Tuning an antibody against a CheW-like protein

The target is a CheW-like domain-containing protein. Its binding site is mostly helical, with adjoining loops, and mixes hydrophobic patches with acidic side chains.

Target sequence: MIDDKEEISTLVELESFLTLVENGGLGLENVAGIALAVHNSSGRPFVAVLDDNHQLLLGRWVTQEVFENGKDLVRVGPKQRH

The binder is an antibody Fv with a heavy chain (HC) and a light chain (LC).

Starting design: VH: QVQLQESGPGLVKPSETLSLTCTVSGFSKTREIFHWVRQAPGKGLEWLGVIDSNGNTKYNTPFTSRLTISVDTSKNQFSLKLSSVTAADTAVYYCARKRLFNGMHWGQGTLVTVSS VL: EIVLTQSPDFQSVTPKEKVTITCRASQSVGKALHWYQQKPDQSPKLLIKHASTLESGIPSRFSGSGSGTDFTLTINSLEAEDAATYYCQQLYSYPYTFGQGTKLEIK

Predicted starting complex, target first:
Amino acid sequence: MIDDKEEISTLVELESFLTLVENGGLGLENVAGIALAVHNSSGRPFVAVLDDNHQLLLGRWVTQEVFENGKDLVRVGPKQRH
Amino acid sequence: QVQLQESGPGLVKPSETLSLTCTVSGFSKTREIFHWVRQAPGKGLEWLGVIDSNGNTKYNTPFTSRLTISVDTSKNQFSLKLSSVTAADTAVYYCARKRLFNGMHWGQGTLVTVSS
Amino acid sequence: EIVLTQSPDFQSVTPKEKVTITCRASQSVGKALHWYQQKPDQSPKLLIKHASTLESGIPSRFSGSGSGTDFTLTINSLEAEDAATYYCQQLYSYPYTFGQGTKLEIK
């Protein structure tokens, strides 16, 4: 589900979140991908942490600025998840 | 291939402002995240802060009143200013880049000496 | 802020021996812990990321373990070129603090 925490509003905050996901700091298992997406029913942008089946493990709301400018930070997502 | 090169004056007088620039070459993207780290002679590593291409920053707590990190995306540069320096600010200063799944990559560092 | 305490501060070691360096965090950092090697007059070099993942190009005699608050860097069969100072760094939250360092010498 998408976490109801305060939106990620800067690329510095996005990097901190991505770094924590990549190094296992959130305790998530079977992470296979990370993407920026738009929530269909609300139209709100978020960063999605996905498993091998493309199911949402965790989402965080992001501002439109982060959604538009954060694409390069998430573009490299190797398939080396465990 | 991205290259990081720190530059600035080697000597700064006490109470003045230390100014450094990190130039990023082999790189044209404006969406990078860059860090500053320093190391006093014979001492350990100290994280100073981080900046994104939009100028948003986070600073290590002891430096919040004296440290300014800024970016000039038109020149592929980001800069550090540390005000009211003392001998304790003598250090090698590094800029570094972190990318998802690639770890941190460091410049060669530049020594700044604070001396009368 | 999260404080990292390394042990020992200094160790003199015979080649081919096993070396263990520890890093203790003041609060849980999960696996958000990296190890660096630094030789004199050089920038730090990443050895181990995410507590236990060996960085590409690093010899397999280096390994890392732990999660939460207690972490270990191990050098199995020390080589002369491994004489250096070793640092842990947490990437759990800003500020991304470092341990104080562990200096290894060869006897």

Binder residues are marked HC or LC, and unmarked residues belong to the target. Numbering is sequential along each chain. All structures and changes in binding here are predicted, not measured. Each variant is compared with the baseline, the best design so far.

1. The first swap is I to V at HC position 33, in CDR-H1, where isoleucine rests against L11, E15 and L73. Computationally, this variant binds far more favorably and becomes the baseline. Valine keeps L11 and E15 but loses L73, while LC Y94 loses its hydrogen bonds to E15 and the V12 backbone. The smaller side chain may relieve crowding, though the contacts alone don't explain the gain.

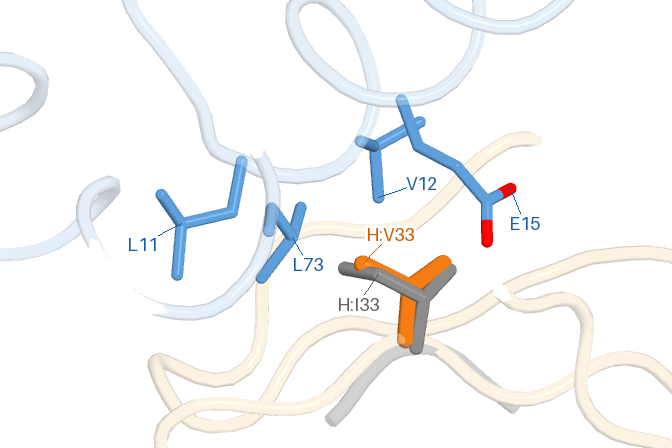
I to V at HC position 33 near L11, E15 and L73, with the old side chain gray, the new one orange and target residues blue. Only one of the repeated predictions is pictured each time, with dashes for its possible hydrogen bonds; some don't hold up in repeat predictions, and the text doesn't count them.

2. This variant pairs N to H at HC position 56, which touches T10, with H to L at LC position 50, which touches E22 and hydrogen-bonds to N23. The result is a looser predicted binder, so the baseline stays. Both new residues keep their neighbors, but leucine's side chain cannot hydrogen-bond to N23, one possible cost.

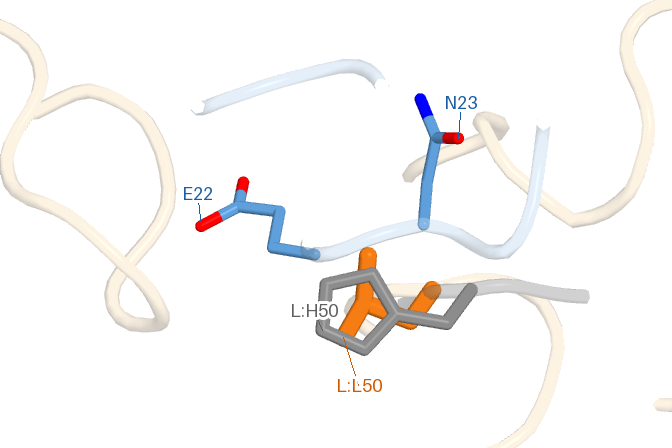
H to L at LC position 50, beside E22 and N23.

3. Next come T to A at HC position 30, against D72, and L to Y at HC position 100, a CDR-H3 residue nestled among L18, E22, I34 and V74. Together they weaken modelled binding and are dropped. Alanine still meets D72, but tyrosine trades leucine's partners for V76. Its ring may be too bulky for that largely hydrophobic patch.

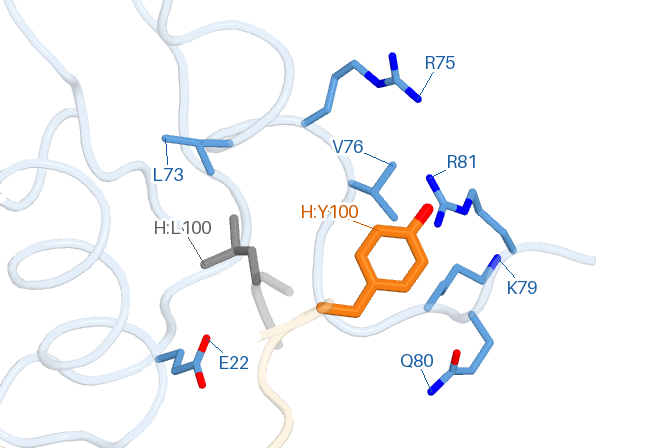
L to Y at HC position 100, with E22, L73 and V76.

4. Here V to R at HC position 33 joins F to K at HC position 101. Valine touches L11 and E15, while phenylalanine lies against E22 and V76, its backbone hydrogen-bonded to E22. The prediction is a far worse binder, and neither swap stays. The antibody docks differently, with arginine salt-bridging E15 and lysine only grazing V31. Putting charges in place of hydrophobic contacts probably disrupts the original fit.

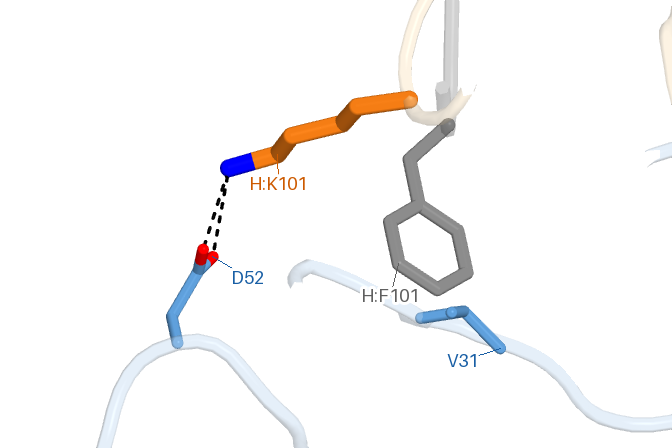
F to K at HC position 101 near target V31 and D52, with the old binder laid onto the variant's pose.

5. Both swaps are in CDR-H3: K to L at HC position 98 and F to Y at HC position 101. Lysine touches E15 and T19 and salt-bridges E22, and phenylalanine meets E22 and V76. The computed interaction roughly matches that of the baseline, which stays. Leucine keeps E15 and T19 without the salt bridge. Tyrosine keeps E22 and exchanges V76 for G77, and LC Y94 regains its bond to V12. The salt bridge may be dispensable, or the other changes may offset its loss.

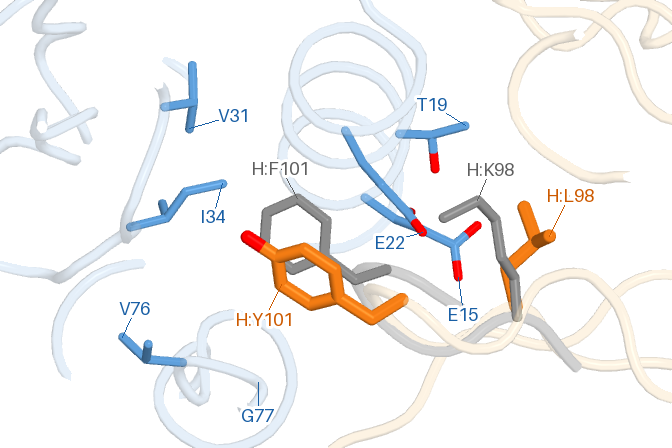
K to L at HC position 98 and F to Y at HC position 101, with E15, T19, E22, V76 and G77.

6. Now L to I at HC position 100, amid L18, E22, I34 and V74, accompanies F to G at HC position 101, against E22 and V76. The pair produces looser predicted binding and is set aside. Isoleucine reaches only L18 and E22, and glycine retains just the backbone bond to E22. Other contacts go too, including HC H35's hydrogen bond to E15. Thinner packing is the likely cause, though the swaps' effects can't be separated.

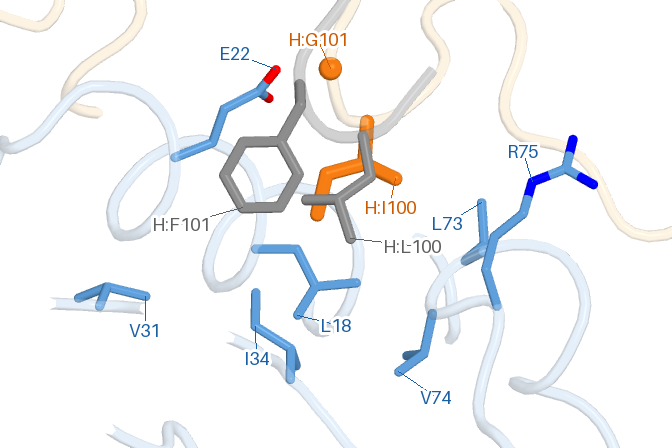
L to I at HC position 100 and F to G at HC position 101, with L18, E22, I34 and V74.

7. This variant combines R to N at HC position 31, against L11 and N69, with K to R at HC position 98, against E15, T19 and E22. Its computed binding compares unfavorably, so the baseline holds. These contacts all survive, salt bridge included, and the new arginine adds a hydrogen bond to T19. They leave the decline unexplained.

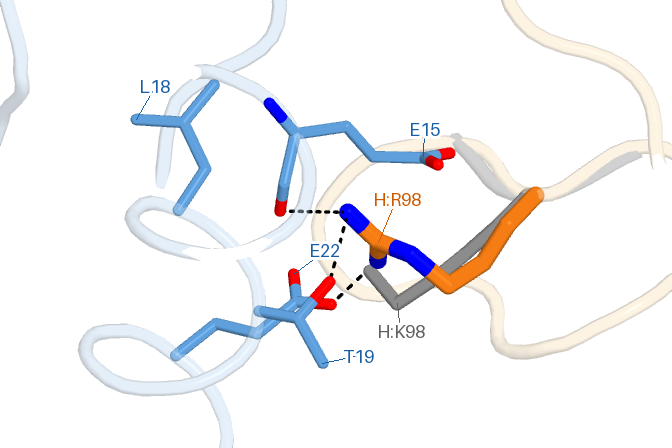
K to R at HC position 98, with E15, T19 and E22.

8. V to R at HC position 33 now appears alone, replacing the valine against L11 and E15. The variant is expected to bind far more loosely and is discarded. It cannot be placed reliably on the target. Despite the acidic E15 nearby, this spot seems unable to house a long, charged side chain, which could also account for variant 4.

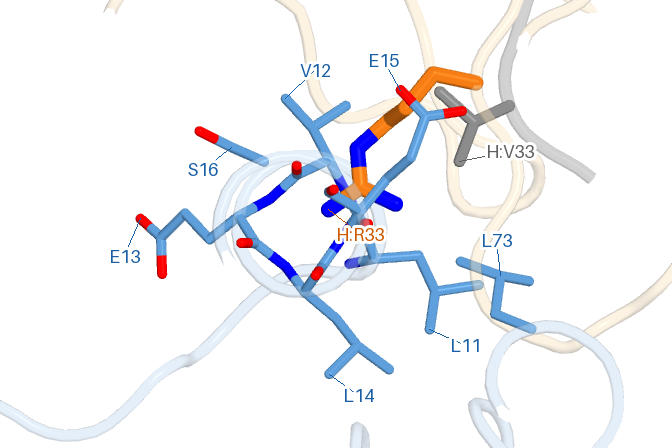
V to R at HC position 33, laid onto the earlier design's pose near L11, E15 and L73.

9. The swap T to Y at HC position 30 replaces a threonine touching D72. It leaves predicted binding about as is and isn't kept. Tyrosine holds D72 and adds a hydrogen bond to R75, and LC Y94 bonds to V12 again. However, HC R99 now sits near the likewise positive R75, and LC Y92 loses G25, so gains and costs may cancel.

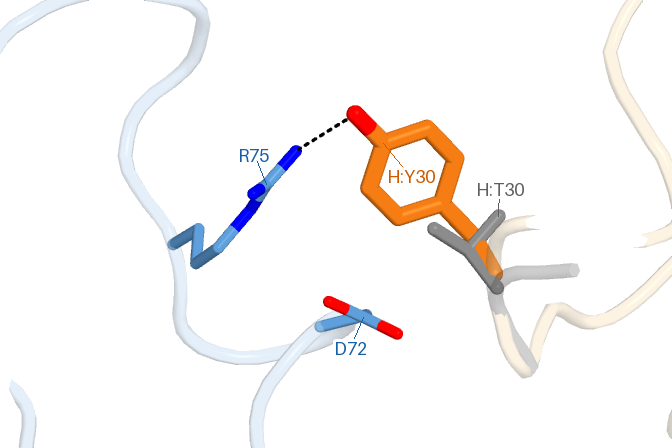
T to Y at HC position 30, with D72 and R75.

10. Next are R to E at HC position 31, beside L11 and N69, and K to G at HC position 98, beside E15, T19 and E22. This is a far worse binder by prediction, and it is dropped. No dependable bound arrangement emerges. Removing positive charges and adding a negative one plausibly suits this acidic site poorly, and glycine may also loosen CDR-H3.

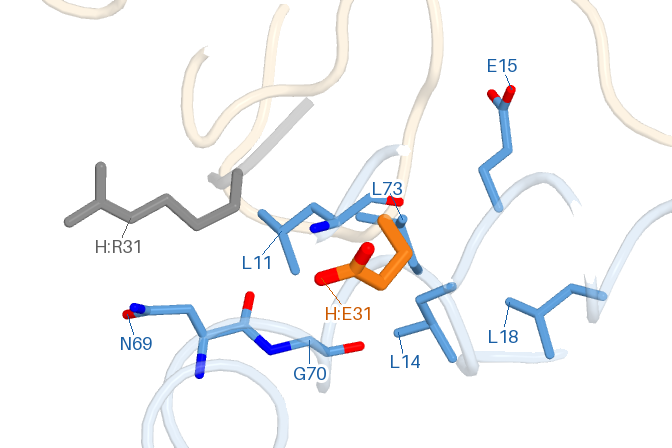
R to E at HC position 31, laid onto the earlier design's pose near L11, E15 and N69.

11. Here L to W at HC position 100, in the patch around I34 and V74, comes with Y to S at LC position 96, which skims S16 and T19. The modelled interaction is far weaker than the baseline's, so neither stays. The docking is too uncertain to assign contacts. Tryptophan may be too large, or the lost tyrosine may have supported neighboring loops.

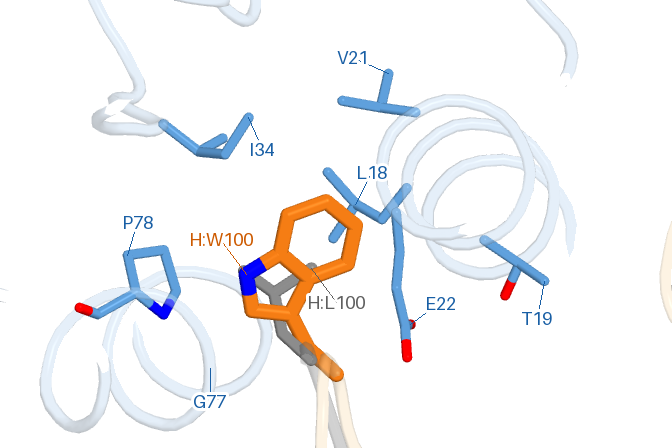
L to W at HC position 100, with L18, E22 and I34.

12. This variant has N to D at HC position 54, which hydrogen-bonds to E65, and G to N at LC position 30, a CDR-L1 residue brushing G24 and G25. The pair produces tighter predicted binding and becomes the baseline. Aspartate gives up E65 and only grazes L11 and N69. The new asparagine settles against G25 and hydrogen-bonds to the G24 and G25 backbones. Glycines leave their backbone accessible to an amide, a plausible source of the gain, though neither swap is tested alone.

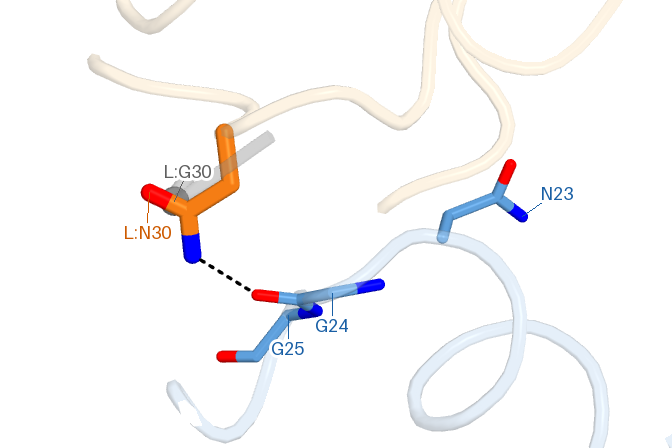
G to N at LC position 30, with N23, G24 and G25.

13. Now F to I at HC position 34, which has no lasting target contact, joins Y to L at LC position 94, against V12 and S16. Computationally, the variant binds more favorably, and both swaps enter the baseline. Isoleucine also stays off the target, and leucine only skims V12 and S16. Hydrogen bonds appear elsewhere: HC R31 to N69, its backbone to D72, and the LC A32 backbone to that of N23. The benefit may be indirect, through resettled loops.

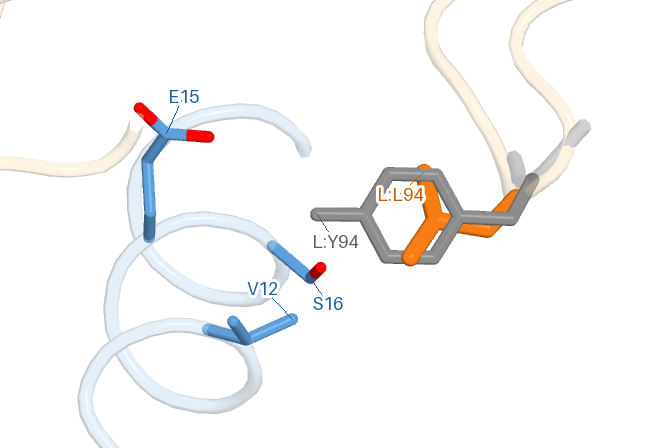
Y to L at LC position 94, with V12, E15 and S16.

14. The swaps are L to K at HC position 100, now against E22, I34 and V74, and Y to N at LC position 96, lightly touching S16 and T19. The result is a looser predicted binder, which is not kept. Lysine merely brushes E22 and Q80, and asparagine makes no stable contact. Losses elsewhere include HC K98's salt bridge to E22. A charged tip probably substitutes poorly for leucine's hydrophobic fit, though the LC swap may contribute.

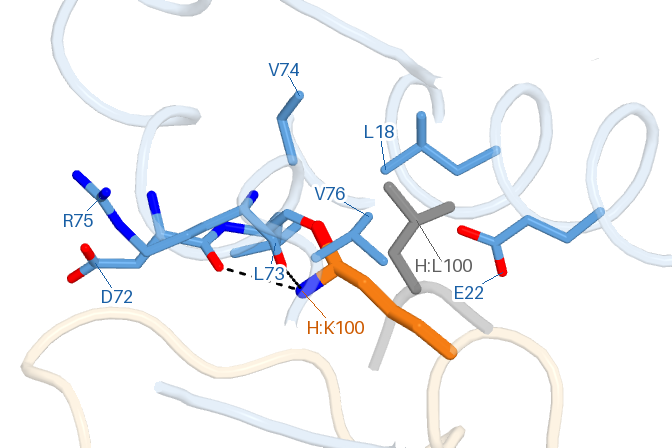
L to K at HC position 100, with L18, E22 and V74.

15. The swap D to S at HC position 54 replaces an aspartate in faint contact with L11 and N69. It leaves computed binding essentially unchanged, and the baseline stands. Serine restores the hydrogen bond to E65, perhaps offset by HC R31 losing its backbone bond to D72 and LC H50 losing its packing against E22.

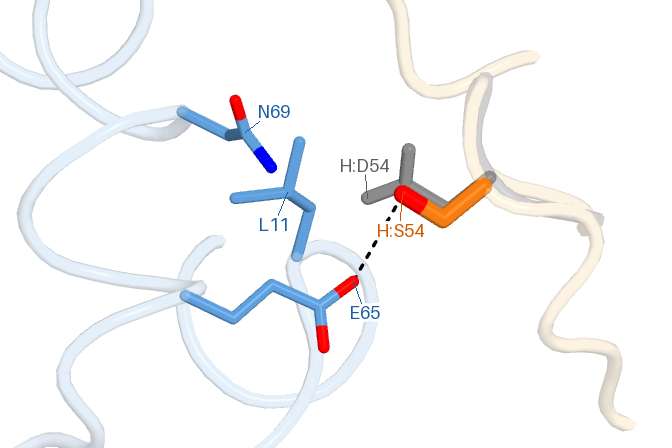
D to S at HC position 54, with L11, E65 and N69.

The best design is variant 13, predicted to bind far better than the start. It carries HC V33, HC I34, HC D54, LC N30 and LC L94.

Final design: VH: QVQLQESGPGLVKPSETLSLTCTVSGFSKTREVIHWVRQAPGKGLEWLGVIDSDGNTKYNTPFTSRLTISVDTSKNQFSLKLSSVTAADTAVYYCARKRLFNGMHWGQGTLVTVSS VL: EIVLTQSPDFQSVTPKEKVTITCRASQSVNKALHWYQQKPDQSPKLLIKHASTLESGIPSRFSGSGSGTDFTLTINSLEAEDAATYYCQQLYSLPYTFGQGTKLEIK

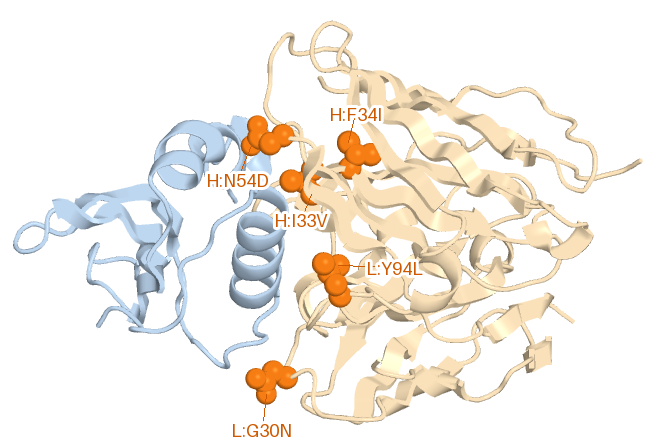
The final complex, with the target pale blue, the binder pale orange and side chains that differ from the start as orange spheres.

So what does this target want? The predictions favor a small hydrophobic residue at HC position 33, against L11 and E15, leucine at HC position 100, against I34 and V74, and probably an aromatic ring at HC position 101. Polar partners complete the favored interface: HC H35 for E15, HC K98 for E22, HC R31 for N69, HC D52 for the L11 and V12 backbones, LC H50 for E22 and N23, and LC N30 for the G25 backbone. HC positions 30 and 54 look more forgiving.

The clearest thing to avoid is arginine at HC position 33. With less certainty, since these swaps came in pairs, the predictions also disfavor bulk, branching near the backbone or charge at HC position 100, glycine or lysine at HC position 101, and making HC positions 31 and 98 more negative together.